# Designing a nanobody against ThiS

Our target is the thiamine biosynthesis protein ThiS, from Eubacteriales.

Target sequence: MRVIVNGREEILAEGLPLRDFIHSKGLVPEAYVFMLNDRVLARDELDRIFLKENDRLEILRFVGGG

Starting nanobody, numbered sequentially along the chain: QVQLQESGGGLVQAGGSLRLSCAASGITDGFKVMAWYRQTPGKQRERIAIILDGGGTYYVDSVKGRFTISRDDAKNTMYLQMNSLIPEDTAVYYCNLNLIGDRSTDSFWGRGTQVTVSS

Computed backbone of the complex, before any changes:
Amino acid sequence: MRVIVNGREEILAEGLPLRDFIHSKGLVPEAYVFMLNDRVLARDELDRIFLKENDRLEILRFVGGG
Amino acid sequence: QVQLQESGGGLVQAGGSLRLSCAASGITDGFKVMAWYRQTPGKQRERIAIILDGGGTYYVDSVKGRFTISRDDAKNTMYLQMNSLIPEDTAVYYCNLNLIGDRSTDSFWGRGTQVTVSS
Repeated sequence: MRVIVNGREEILAEGLPLRDFIHSKGLVPEAYVFMLNDRVLARDELDRIFLKENDRLEILRFVGGG
Repeated sequence: QVQLQESGGGLVQAGGSLRLSCAASGITDGFKVMAWYRQTPGKQRERIAIILDGGGTYYVDSVKGRFTISRDDAKNTMYLQMNSLIPEDTAVYYCNLNLIGDRSTDSFWGRGTQVTVSS
């Protein structure tokens, strides 16, 4: 399936869980804000979201001692 | 309750500068994600700049290098410095605040301020 991540197309496995995508990128979730289709996700939402065709995911890093 | 109020809009000549302010009141605990959006008639709102707790900033390509988002936590105020303005920047500018919690995110909007850039 096609997903736009930070403005760039990625081809991902169908129905990929968001938490698995984050893990596959080596990201520490607590260091980022995640936006899905212009909605800012709450922390517990990361565990409940499955990526879909044409989803737009933005991954924004906090700046600071981290 | 959270309230957001934009100010600093107006009429400016192309090439000019303008500074928008967004004063927030009633902010509760939570991690803050603040942004500026703009909207032209007949189009959807576009997020143009975002600033996170911790200081991370992000811009769309059309404003990168010309606009600077910032915040003053002591005043609970976010700013947008707009330089090298062009007529295509003409829009209503809205401030947006998201308070991230564990289970939900609360989202708030200002009423908007008009920016008009004349050629």

None of these binders has been made or tested; all structures and outcomes are computed predictions.

## 1. G56A/S104H

The G56A/S104H variant, modelled in complex with the target, is seemingly a stronger binder and becomes the current lead. In CDR2, Ala56 brushes the target's Phe62, besides the Arg61 and Val63 that glycine already grazes. In CDR3, His104 only skims target Ala42, as serine does. Binder Leu52 even loses its packing against target Leu60, so the contacts hardly explain the gain.

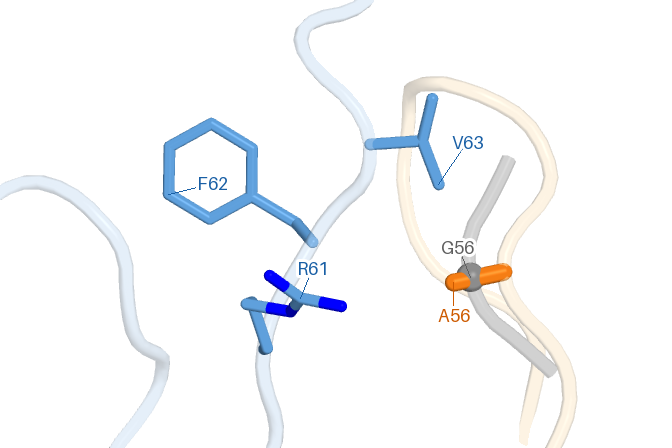
G56A beside target Arg61, Phe62 and Val63, with the old side chain gray, the new one orange and target residues blue. Only one of the repeated predictions is pictured each time, with dashes for its possible hydrogen bonds; the description keeps to bonds found in a majority of the models.

## 2. D102T

Once D102T is made, the predicted interaction is about the same as in the current lead, which we keep. This CDR3 position loses its salt bridge to target Arg43 but retains backbone hydrogen bonds with Arg43 and Asp44. That suggests the backbone matters more here than the charge.

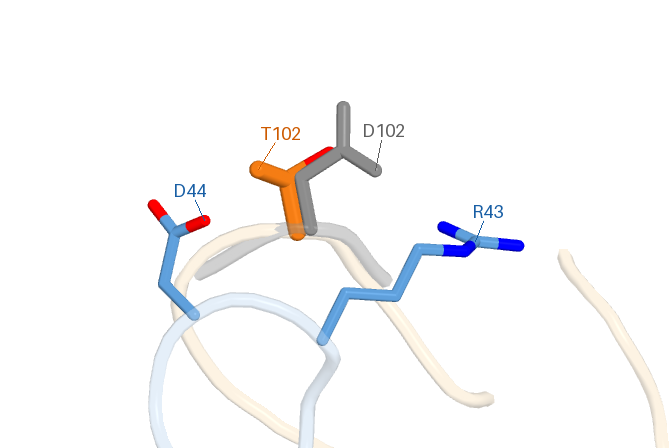
D102T with target Arg43 and Asp44.

## 3. Y58L/N98A/D102E

In this binder, Y58L/N98A/D102E sharply reduces predicted binding. In the current lead, Tyr58 of CDR2 rests on target Leu60 and hydrogen-bonds to the Arg61 backbone, while in CDR3 Asn98 meets target Val40 and Asp102 holds Arg43 and Asp44. Leucine cannot supply tyrosine's side-chain hydrogen bond, but the variant has no reliable placement, so we cannot see what gives way.

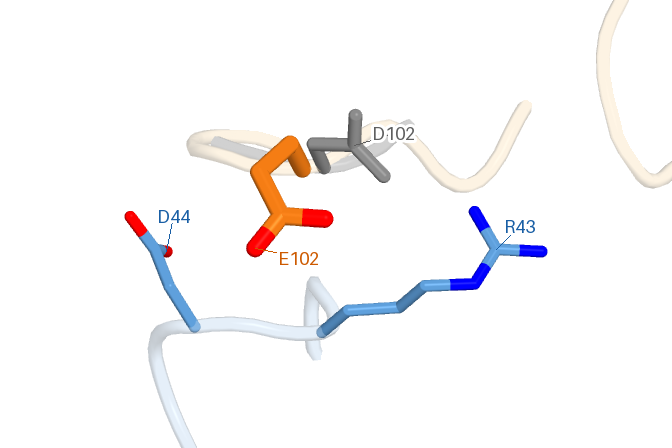
D102E with target Arg43 and Asp44.

## 4. D53E

What D53E does, basically, is boost predicted binding, and we carry it forward. Aspartate at this CDR2 position grazes target Phe62 and Val63; the longer glutamate grazes only Phe62. Meanwhile binder Leu52 regains target Leu60, and binder Val33 loses target Val40. Perhaps the loop settles differently, but no direct contact accounts for the improvement.

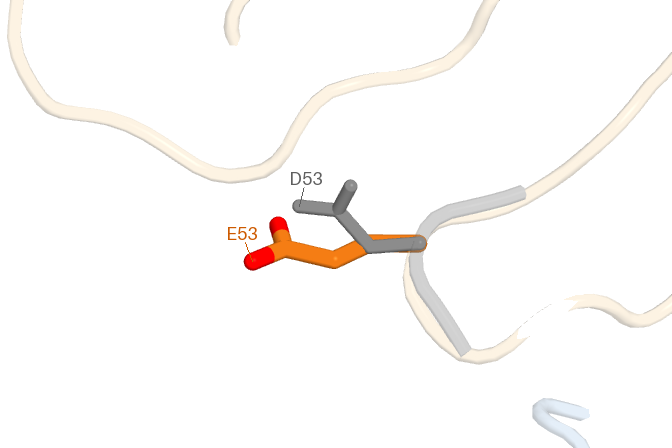
D53E, with no target residue near enough to draw.

## 5. Y58W/G101P/D102P

Modelled with the target, Y58W/G101P/D102P appears a far weaker binder, with no dependable binding arrangement. In the current lead, Gly101 and Asp102 pair their backbones with target Arg43 and Asp44. Proline is rigid and lacks an amide hydrogen, so two in a row could spoil that pairing. Tryptophan might also fit poorly where Tyr58 meets target Leu60 and Arg61.

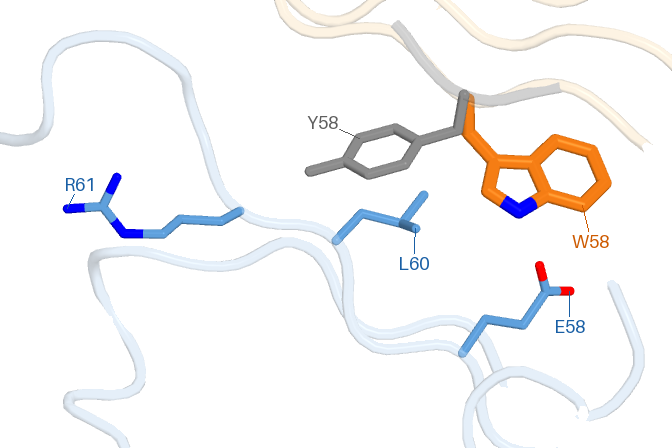
Y58W, laid onto the earlier design's pose, with target Glu58, Leu60 and Arg61.

## 6. T57A

With T57A made, the computed interaction is essentially preserved, and the current lead stays. Neither side chain at this CDR2 position keeps hold of the target. Elsewhere, target Arg43 loses its packing with binder Ile100 and its salt bridge with Asp102, again suggesting that this bridge is dispensable.

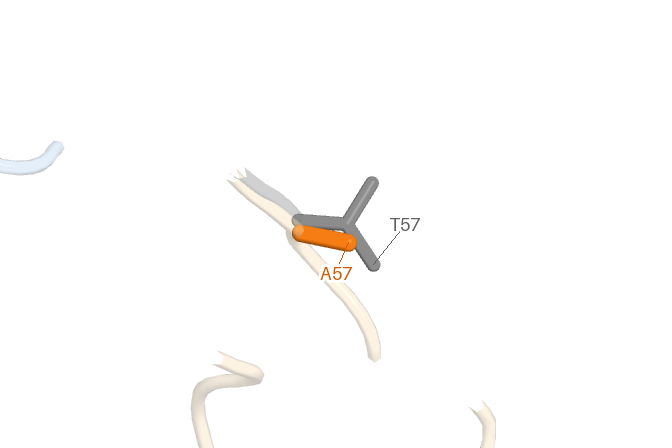
T57A, with no target residue close enough to show.

## 7. F31S/Y58R

In this binder, F31S/Y58R is predicted to reduce binding. In CDR1, Phe31 lies against target Phe62, whereas Ser31 merely brushes Arg43. Binder Arg58 still covers target Leu60, but trades the hydrogen bond to the Arg61 backbone for bonds to Asn6 and the Ile59 backbone. The new polar contacts apparently fail to repay what is lost.

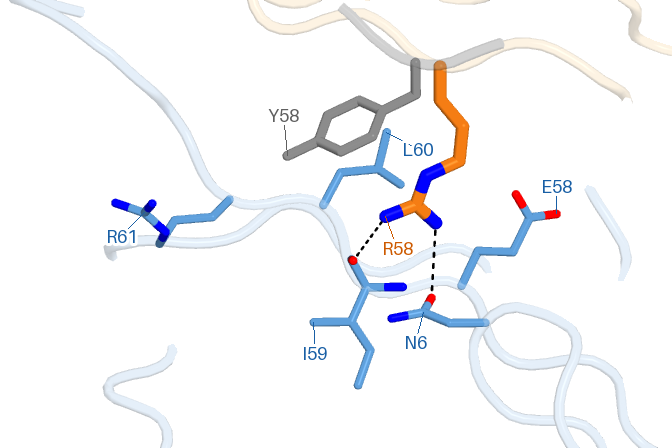
Y58R among target Asn6, Glu58, Ile59, Leu60 and Arg61.

## 8. F31D/A56Y/N98A

What F31D/A56Y/N98A does is greatly reduce expected binding. Yet look at the contacts: Asp31 keeps target Phe62 and adds a salt bridge to Arg43, and Ala98 still meets target Val40. Tyr56 leans on target Arg61 and Val63, where alanine meets Phe62 and Val63. Placing a charge against an aromatic ring may be costly, but these contacts leave so large a loss unexplained.

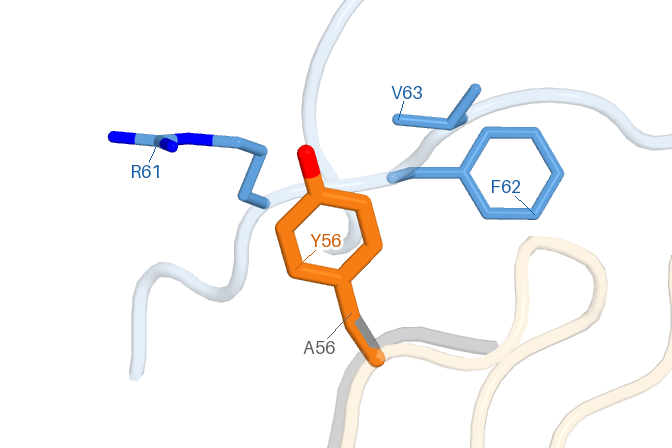
A56Y with target Arg61, Phe62 and Val63.

## 9. G101P/R103K

The modelled G101P/R103K variant is seemingly a much weaker binder. Pro101 loses glycine's backbone hydrogen bond with target Arg43, which also loses its packing with binder Ile100 and salt bridge with Asp102. Lys103, like arginine, is positive and only skims the target. Proline distorting the loop is the likelier cause, though we have not isolated it.

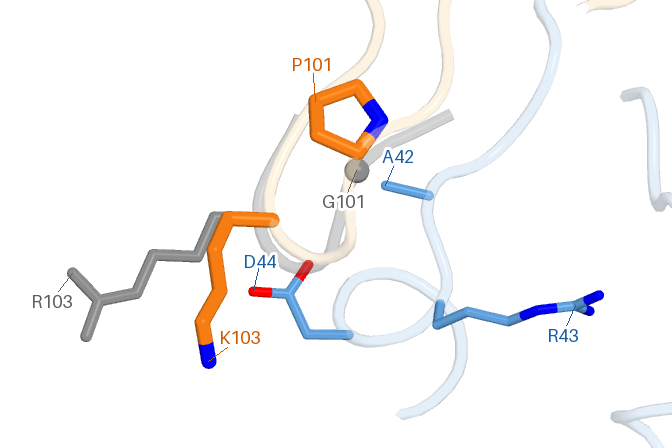
R103K and G101P with target Ala42, Arg43 and Asp44.

## 10. I50Y/G55F

Once I50Y/G55F is made, the predicted interaction is badly undermined, and the nanobody's position becomes uncertain. In the current lead, Ile50 nestles against target Met35 and Leu60, while Gly55 just reaches Val63. Two large rings may crowd this side of CDR2, or the loop may need glycine's flexibility.

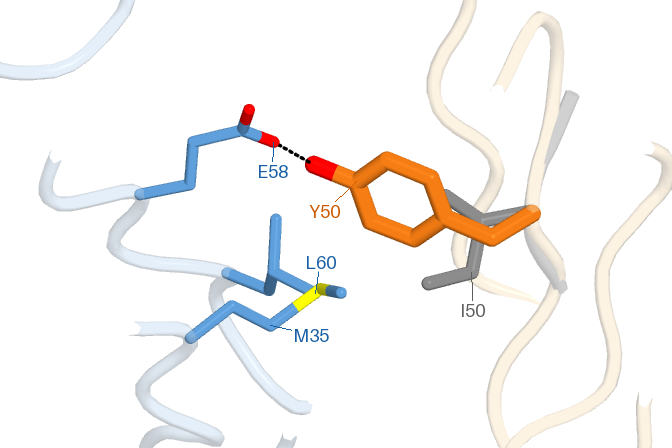
I50Y with target Met35, Glu58 and Leu60.

## 11. L52I/I100D/R103N

Here, L52I/I100D/R103N strongly reduces computed binding. Ile52 keeps target Val33 and Phe62 but loses Leu60. Asp100 gives up isoleucine's packing against target Val33, Val40 and Arg43, plausibly because a carboxylate suits those valines poorly. Asn103 gains a hydrogen bond from its backbone to target Arg48. However, binder Phe31 and Ala56 both lose target Phe62, and binder Lys32 approaches the similarly charged target Arg43, so the damage looks widespread.

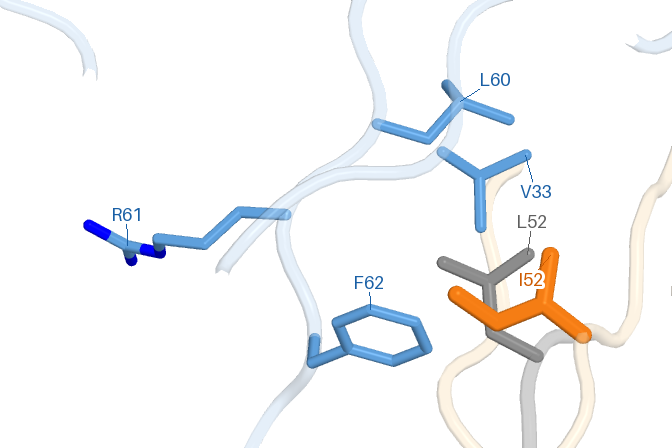
L52I with target Val33, Leu60, Arg61 and Phe62.

## 12. Y58G/G101E/H104W

Basically, Y58G/G101E/H104W cuts predicted binding severely, leaving no trustworthy complex to inspect. Gly58 removes the ring that covers target Leu60. Glu101 adds a side chain where glycine pairs with target Arg43, and Trp104 adds bulk where histidine grazes Ala42. Any of these could contribute.

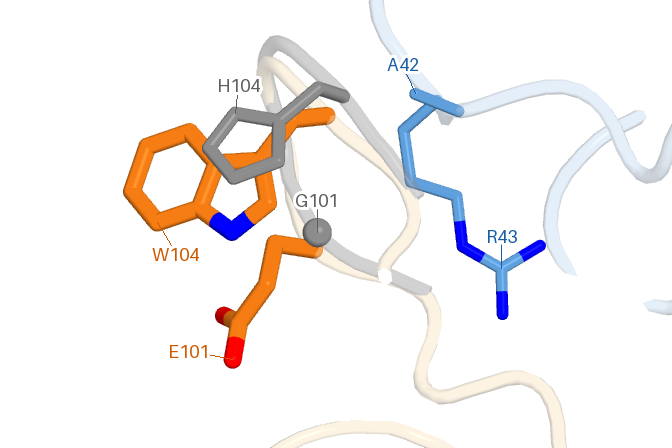
G101E and H104W with target Ala42 and Arg43.

## 13. F31I/I100V/D102T

The F31I/I100V/D102T variant, modelled on the target, appears a stronger binder, and all three replacements join the current lead. Ile31 maintains hydrophobic contact with target Phe62. The smaller Val100 gives up isoleucine's packing and only brushes target Val40, Leu41 and Ala42. Thr102 drops the salt bridge but pairs its backbone with both Arg43 and Asp44 of the target, where the preceding lead's aspartate pairs only with Asp44. Better backbone pairing may help, but D102T alone made little difference earlier, so we credit the combination.

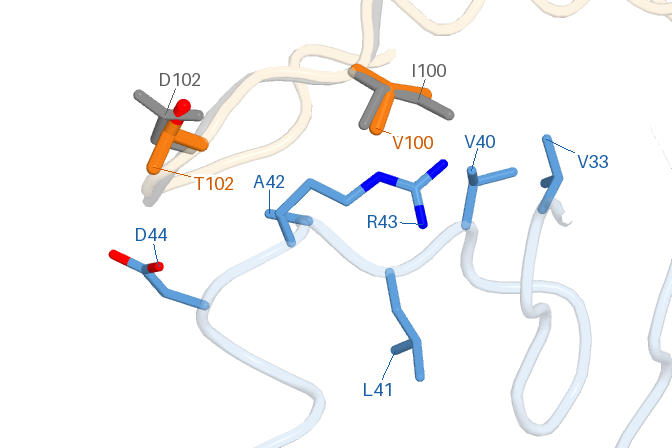
I100V and D102T with target Val33, Val40, Leu41, Ala42, Arg43 and Asp44.

## 14. L52V/Y58I/N98V

Once L52V/Y58I/N98V is introduced, the modelled interaction is greatly weakened. Val52 and Val98 keep their predecessors' partners, and Ile58 meets target Glu58 and Leu60 but loses the hydrogen bond to Arg61. Despite some new contacts elsewhere, binder Arg47 and Ile50 lose packing against target Met35 and Leu60, respectively, and binder Thr105 loses its hydrogen bond to target Val40. Three beta-branched replacements may shift how the whole face sits.

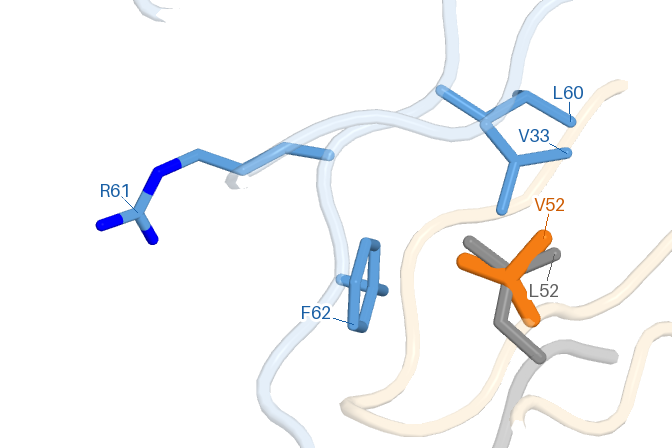
L52V with target Val33, Leu60, Arg61 and Phe62.

## 15. L52M/Y58F/N98S

In this binder, L52M/Y58F/N98S is expected to reduce binding drastically, and no convincing complex emerges. Phe58 lacks the hydroxyl that tyrosine can offer the target's Arg61 backbone. Met52 reshapes the side chain facing target Val33, Leu60 and Phe62, and Ser98 shortens the one facing Val40. Each change looks mild, and we cannot separate their effects.

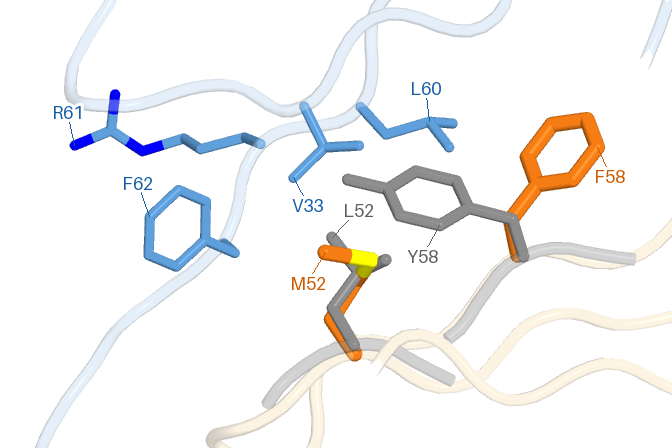
L52M and Y58F with target Val33, Leu60, Arg61 and Phe62.

## 16. I50V/E53Y/R103L

What I50V/E53Y/R103L does is lower predicted binding a great deal. Val50 keeps target Met35 but no longer reaches Leu60, while Tyr53, like glutamate, only grazes Phe62. Leu103 now presses against target Asp44, and neighbouring binder Thr102 loses its backbone bond with target Arg43. Thinner hydrophobic packing and a disturbed CDR3 could both be responsible.

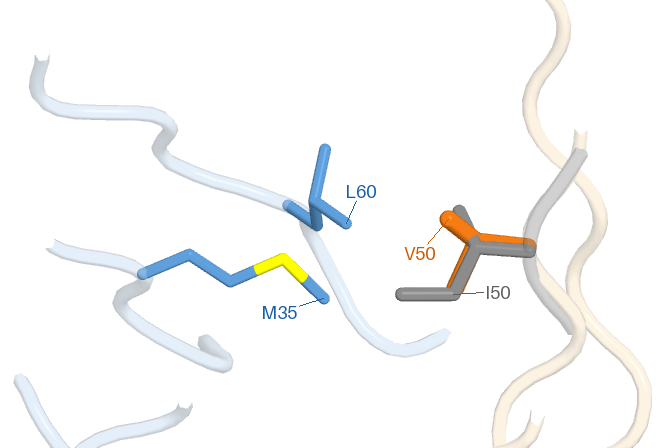
I50V with target Met35 and Leu60.

## What this target wants

The best design overall is variant 13, carrying F31I/D53E/G56A/I100V/D102T/S104H. It is predicted to bind far better than the start, with a confidently modelled interface.

Final sequence: QVQLQESGGGLVQAGGSLRLSCAASGITDGIKVMAWYRQTPGKQRERIAIILEGGATYYVDSVKGRFTISRDDAKNTMYLQMNSLIPEDTAVYYCNLNLVGTRHTDSFWGRGTQVTVSS

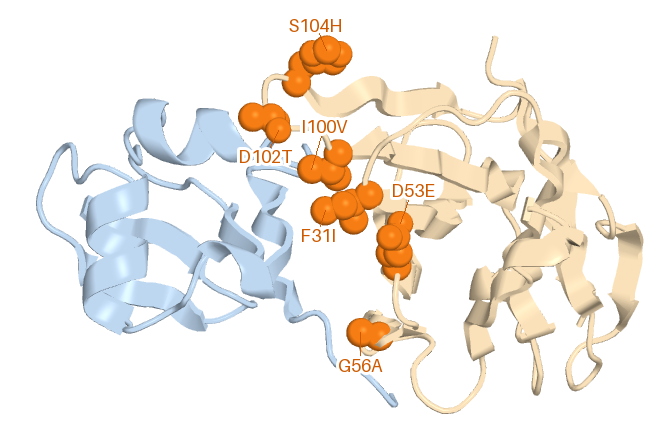
The whole final complex, with the target pale blue, the binder pale orange and side chains that differ from the start as orange spheres.

So what do the predictions favor? First, hydrophobic side chains over the target's Val33, Met35, Leu60 and Phe62, supplied by binder Ile31, Val33, Ile50 and Leu52. Binder Tyr58 adds both a ring against target Leu60 and a hydrogen bond to the Arg61 backbone. Framework Arg47, never varied, forms salt bridges with target Asp38 and Glu58.

Second, they favor a CDR3 that pairs with the target's backbone. Binder Gly101 and Thr102 engage target Arg43 and Asp44, with no need for a negative charge at 102. Binder Thr105 bonds to target Val40 and Ala42, and binder Asn98 rests against that same valine.

The predictions argue against proline at binder positions 101 and 102, serine or aspartate at 31, and aspartate at 100. Every variant replacing Ile50, Leu52, Tyr58 or Asn98 also fares worse, even when the replacement is conservative. All of these warnings come from combined replacements, so treat them as grounds for caution whose individual weight remains unknown.